# Designing a minibinder against a bacterial GIY-YIG domain protein

The target is a bacterial GIY-YIG domain-containing protein, and the sequence used may be one domain of it.

Target sequence: MKRPAIYMMTNKPNGTLYIGVTSHLIQRVFQHKNGITPGFTDRYNCKKLVYYEFFDDMENAILREKKLKGGPRKQKVRLIESINPEWIDLYEPICT

The site spans two helices, a strand and nearby loops. The binder is a helical, 75-residue minibinder.

Starting sequence: SEELIKEIVEYLKKANQEEMYKRAKEIVKSKELEKYIKALEYLIKNSKDEKVRRMARVQLFFIKEAEEELKAEQQ

Co-folded model of the target and the binder:
Amino acid sequence: MKRPAIYMMTNKPNGTLYIGVTSHLIQRVFQHKNGITPGFTDRYNCKKLVYYEFFDDMENAILREKKLKGGPRKQKVRLIESINPEWIDLYEPICT
Amino acid sequence: SEELIKEIVEYLKKANQEEMYKRAKEIVKSKELEKYIKALEYLIKNSKDEKVRRMARVQLFFIKEAEEELKAEQQ
């Protein structure tokens, strides 16, 4: 197991948002980008990683993800823009 | 079964998250996968011990994640 993380995927700046939680960020984002497991991100073409947040504890990551999913879209957009105002794909930087 | 539930409860009370992660990888490859899922769902609904309920949710998350990884490898 790497590190617990939550993340957000999108199809375009201010586009459709997918919120997820994982124990292995790089591997999970790779799966989304390549459509390996069919689902929301494949259906809506959400292939860009635009936000992530690491945790030391999987339970806290799960709680965070549930809170964000249940909250308003503006909360998610504010989080993204606080660290990624241009909505660039963050995937390649985390792979190095 | 009552014996499986008792075993899982004892495990959840003392396991750390790395142990839970590794065990999930074993469970998804075993013939007892459905039994484990049902037992964890039962504990989430019915256990009076909040720690057991919380850790059951974590274990179930790891199992579901490992299931998705297995399906991805088969494609």

All structures and binding outcomes here are computed, not measured.

At the start, binder helix 4 supplies most contacts, through R54, V58, F61, F62, E65 and E68. It crosses a largely nonpolar target patch (V21, T22, M58, I62) and reaches the target's charged E59 and R28. From binder helix 2, Q17 and Y21 meet target M1.

Each variant is built on and compared with the reference, meaning the best design so far. Changes always refer to the binder.

## 1. Q17->K/F61->L

This variant is predicted to bind far less tightly than the reference. In the reference, binder Q17 hydrogen-bonds to the backbone of target D56 and M58, while binder F61 covers the nonpolar patch. Lysine cannot accept hydrogen bonds, and leucine offers less surface than phenylalanine. Either could matter, but the variant cannot be placed reliably on the target.

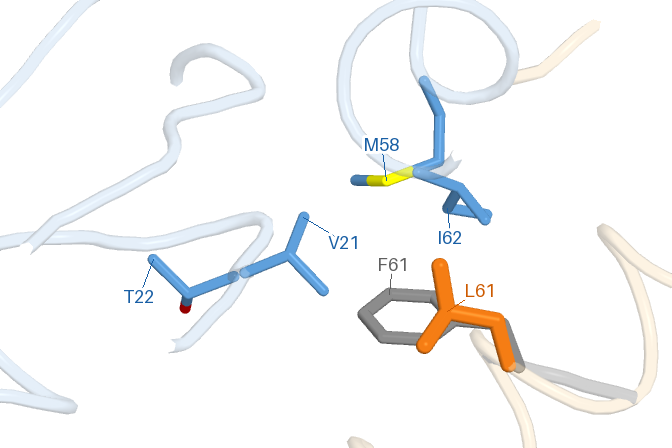
F61->L overlaid on the reference pose near target V21, T22, M58 and I62, with the old side chain gray, the new one orange and target residues blue. Here and below, any dashes link polar atoms that lie close in one sampled model; the discussion ignores those that don't recur across predictions.

## 2. Q17->K/E68->H

Given these changes, the binder is expected to bind much worse. Besides replacing Q17 again, they remove the charge that lets binder E68 form a salt bridge with target R28. No dependable pose emerges. Lysine 17 is common to both variants so far, which makes it a suspect, though neither isolates it.

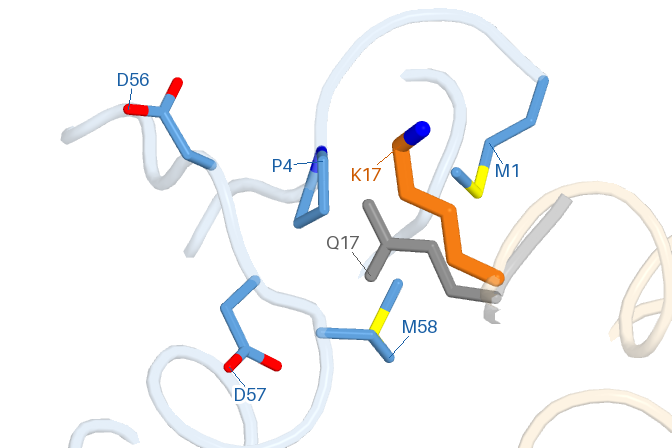
Q17->K overlaid on the reference pose near target M1, D56, D57 and M58.

## 3. F61->H

This change weakens predicted affinity. Histidine keeps a flat ring, but a smaller and more polar one, which probably suits target V21, M58 and I62 less well. Its own contacts are uncertain, and the starting design remains the reference.

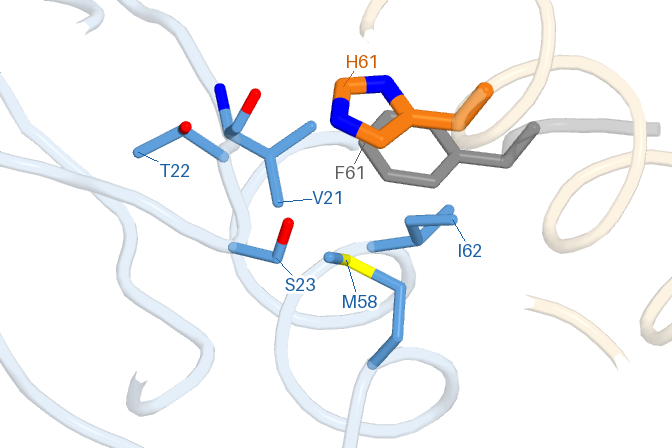
F61->H with target V21, T22, M58 and I62.

## 4. Q17->E

The computed verdict is an improved binder. The backbone hydrogen bonds from binder position 17 shift from target D56 and M58 to M58 and E59, and the side chain now lies against target D57 and M58. A target helix begins here, where exposed backbone NH groups would welcome a carboxylate. That plausibly outweighs the like charge of nearby target D57. This variant becomes the reference.

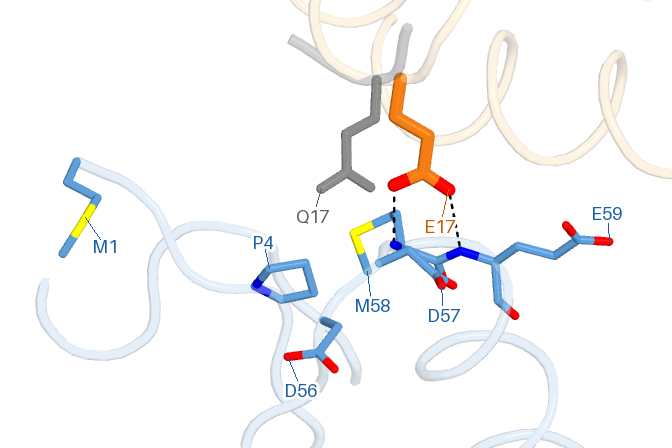
Q17->E with target M1, D56, D57, M58 and E59.

## 5. E17->N/V58->H

With these changes, the complex is expected to be far less stable. Asparagine is neutral and shorter than glutamate, so it may miss the target backbone. Histidine adds bulk where binder V58 rests against target E59. There is no trustworthy pose, and the two effects cannot be separated.

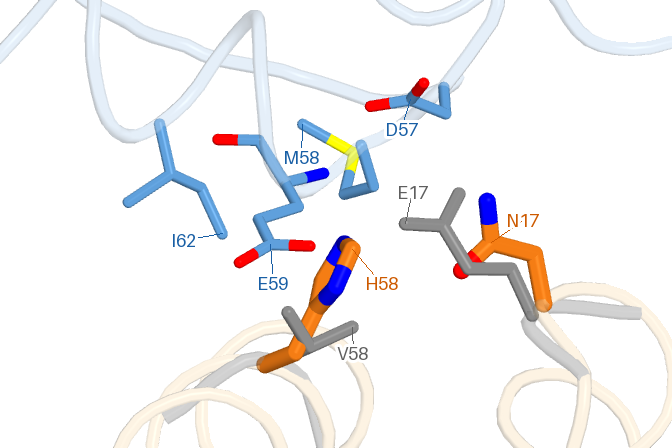
E17->N/V58->H overlaid on the reference pose near target D57, M58, E59 and I62.

## 6. R54->K

The modelled complex is much less tight than that of the reference. Binder R54 both lies against target E59 and forms a salt bridge with it. Lysine retains the charge, yet yields no reliable placement. Arginine's reach and its flat group of several hydrogen-bond donors therefore seem to matter.

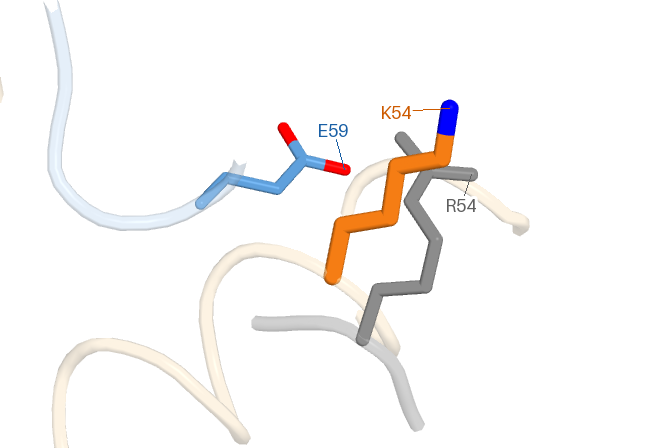
R54->K with target E59.

## 7. F62->Y/A72->L

A binder carrying this pair is predicted to bind worse. Tyrosine 62 keeps the contact with target M58 and adds target K2. Leucine 72 settles against target Q31 and I36, which alanine only grazes. However, binder E65 loses its hydrogen bond to target T22. The added bulk may shift helix 4, though neither change can be singled out.

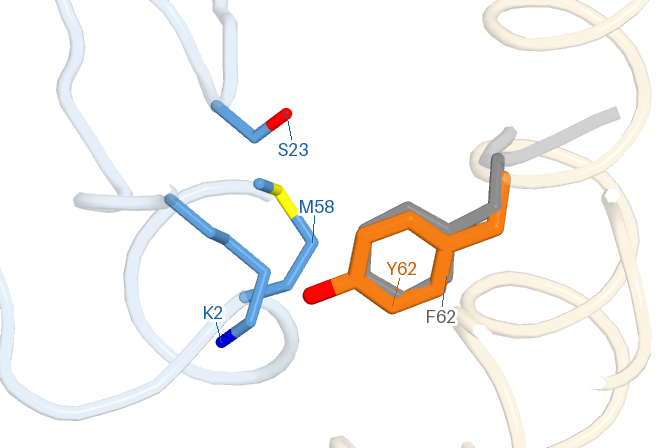
F62->Y with target K2, S23 and M58.

## 8. E17->R

Predicted affinity falls sharply. A long, positive side chain replaces the carboxylate that bonds to the backbone of target M58 and E59, and the binding mode becomes uncertain. The neighboring target acids might seem to invite arginine, but the result suggests that accepting backbone hydrogen bonds matters more.

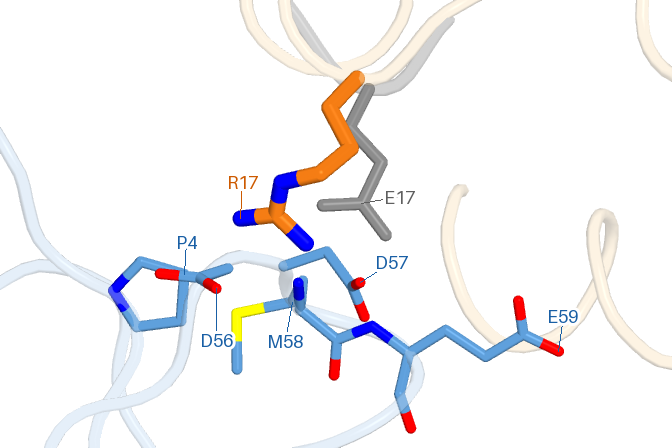
E17->R overlaid on the reference pose near target D56, D57, M58 and E59.

## 9. F61->A/E68->G

The prediction is a severely impaired binder. Alanine removes the ring covering the target's nonpolar patch. Binder E68 only brushes target R28 and T37 in this reference, but glycine could loosen helix 4. The lost ring is a plausible cause, although it is not isolated and no pose is dependable.

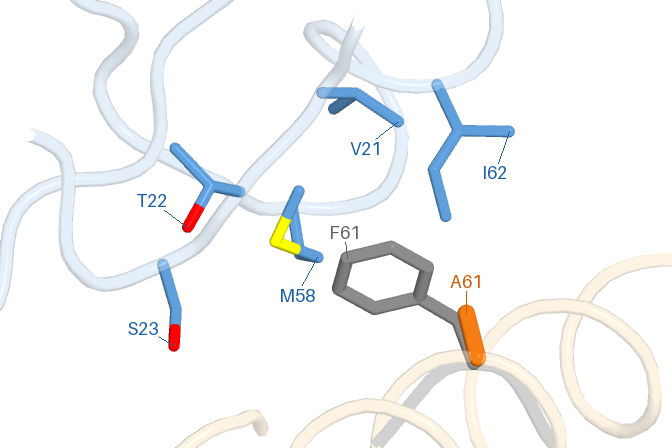
F61->A overlaid on the reference pose near target V21, T22, M58 and I62.

## 10. E18->Y/Q75->W

If the binder acquires both changes, the complex is expected to be less stable. Binder position 18 makes no lasting target contact in either form. The terminal tryptophan lies against target N34 and I36, where glutamine scarcely reaches I36, and binder E68 gains contact with target T37. These added contacts do not explain the decline.

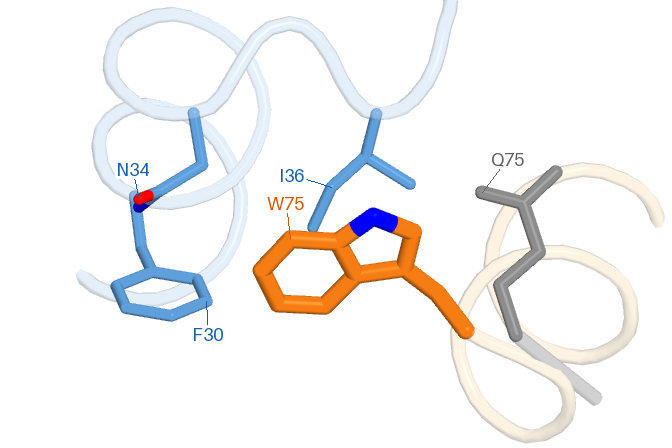
Q75->W with target F30, N34 and I36.

## 11. E69->Q

This variant is predicted to bind more tightly than the reference. Binder E69, on helix 4, hardly engages target Q27 and Q31, whereas glutamine hydrogen-bonds to both. An amide can both donate and accept, which probably suits these two target amides. Q69 joins E17 in the new reference.

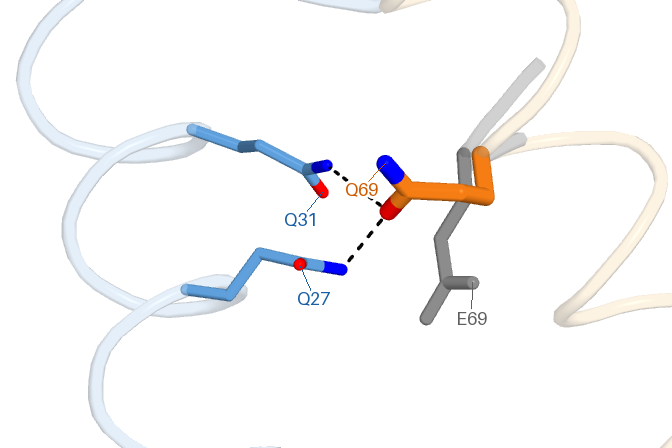
E69->Q with target Q27 and Q31.

## 12. E17->D/F61->D

Given these two aspartates, the binder is expected to bind far worse. At position 17 the charge survives, but the shorter chain may not reach the backbone of target M58 and E59. At position 61 a charge faces the target's nonpolar patch, where burial would be costly. Both explanations are inferences, since the variant has no settled pose.

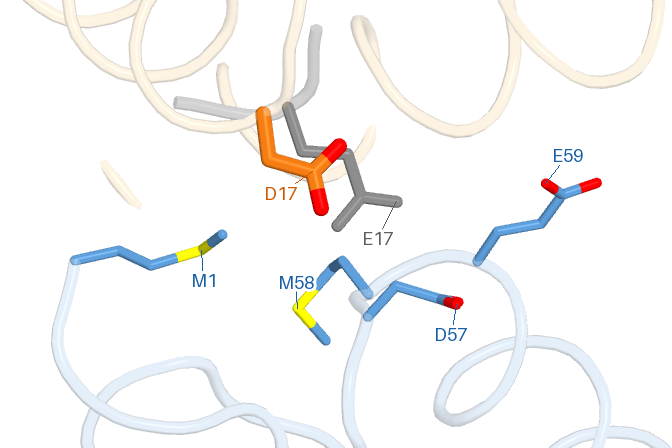
E17->D overlaid on the reference pose near target M1, D57, M58 and E59.

## 13. Y36->V/Q69->D

This pair greatly improves predicted affinity. Aspartate 69 gives up the hydrogen bond to target Q27, keeps one to Q31, and adds one to H24 along with a salt bridge to R28. Binder E65 also gains a salt bridge to target R28, and binder Q75 comes to rest on target I36.

Binder position 36, on helix 3, has no persistent target contact before or after. The new polar network thus points to D69, though an indirect contribution from V36 is possible. Both changes are carried forward.

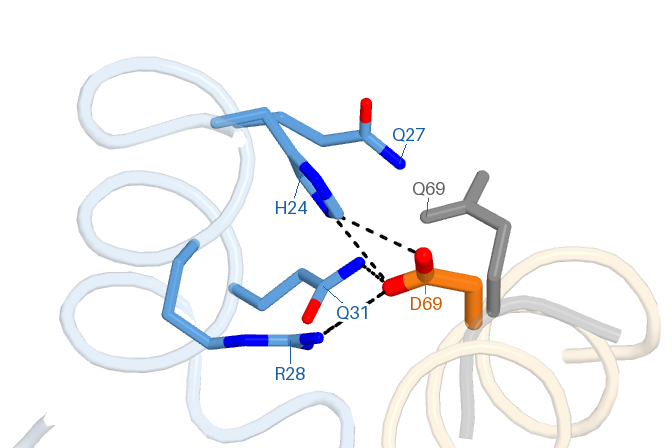
Q69->D with target H24, Q27, R28 and Q31.

## 14. D69->E

The computed verdict is a strongly impaired binder. With one extra methylene, the side chain loses its bonds to target H24, R28 and Q31 and merely skims Q27. Binder E65, A72 and Q75 also lose their respective interactions with target R28, Q31 and I36. Charge and binder V36 are unchanged, so aspartate's shorter geometry appears essential to this network. The reference keeps D69.

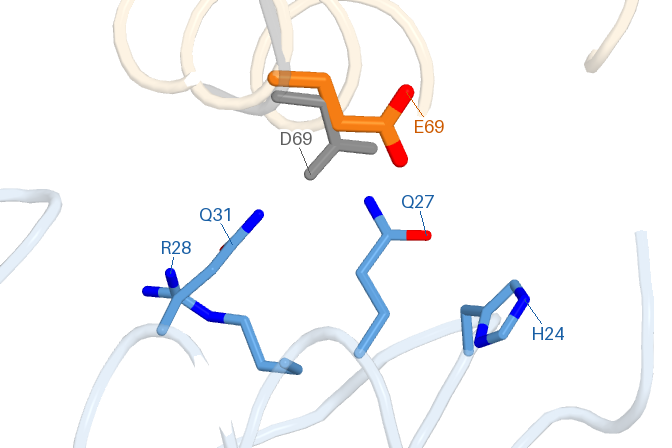
D69->E with target H24, Q27, R28 and Q31.

## 15. M55->R

With this change, the complex is expected to be about as stable as before. Binder M55 has only a glancing contact with target E59, and arginine finds no steady partner despite its complementary charge. Elsewhere, binder V58 gains contact with target M58, binder E17 nears the like-charged target E59, and binder Q75 loses its hydrogen bond to the backbone of target I36. These shifts may cancel, and the change is not kept.

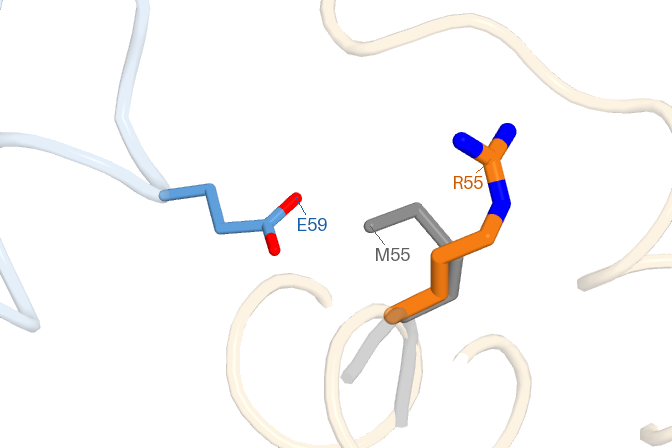
M55->R with target E59.

## 16. N16->S/A72->W

This variant is predicted to bind about as tightly as the reference. Binder loop position 16 makes no steady contact either way. Tryptophan 72 extends alanine's contact with target Q31 to N34 and I36. Binder E17 and F62 pick up target K2, and binder E65 presses against target T22.

In exchange, binder E68 loses its salt bridge to target R28, and binder Q75 its hydrogen bond to target I36. Gains and losses seem to balance, and the reference stands.

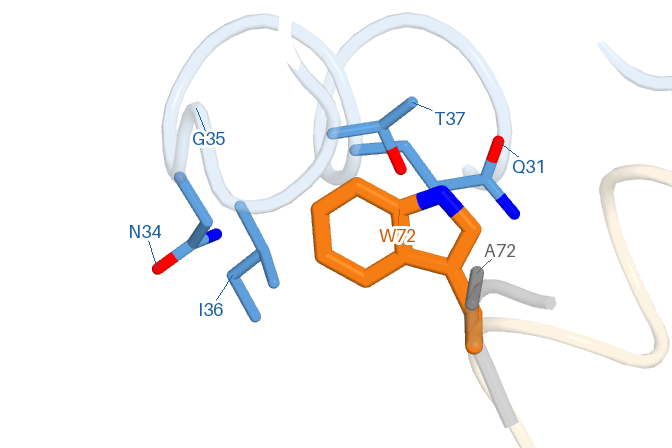
A72->W with target Q31, N34 and I36.

## Final design

The best design is variant 13, which carries Q17->E/Y36->V/E69->D relative to the start. It is predicted to bind far better than the starting design, with a confidently modelled interface.

Final sequence: SEELIKEIVEYLKKANEEEMYKRAKEIVKSKELEKVIKALEYLIKNSKDEKVRRMARVQLFFIKEAEEDLKAEQQ

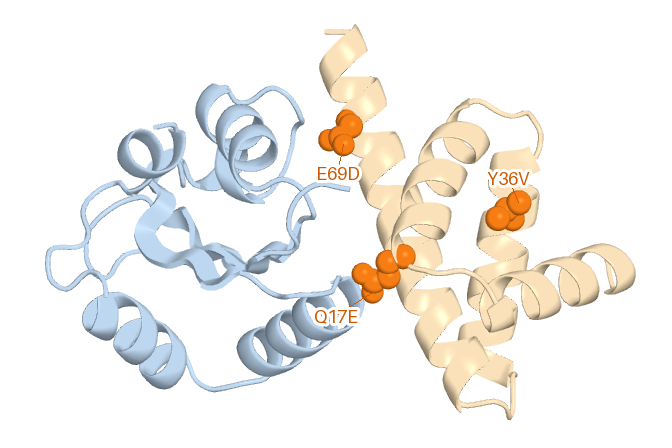
The final complex, with the target pale blue, the binder pale orange and the side chains changed by Q17->E/Y36->V/E69->D as orange spheres.

## What this target wants from a binder

The predictions favor a nonpolar center flanked by closely fitted polar contacts. At the center, binder position 61 favors phenylalanine over target V21, T22, M58 and I62, supported by binder F62 on target M1 and M58.

On one flank, they favor glutamate at binder position 17 for the backbone of target M58 and E59, and arginine at binder position 54 for the side chain of target E59. On the other, they favor aspartate at binder position 69 for target H24, R28 and Q31, with binder E65 and E68 also pairing with R28. Binder E65 further hydrogen-bonds to target T22 and S23.

The predictions argue against a positive charge at binder position 17, a small or polar residue at 61, and the seemingly conservative R54->K and D69->E. Variants with larger side chains at binder positions 62, 72 or 75, each tested alongside another change, add contacts without improving predicted binding.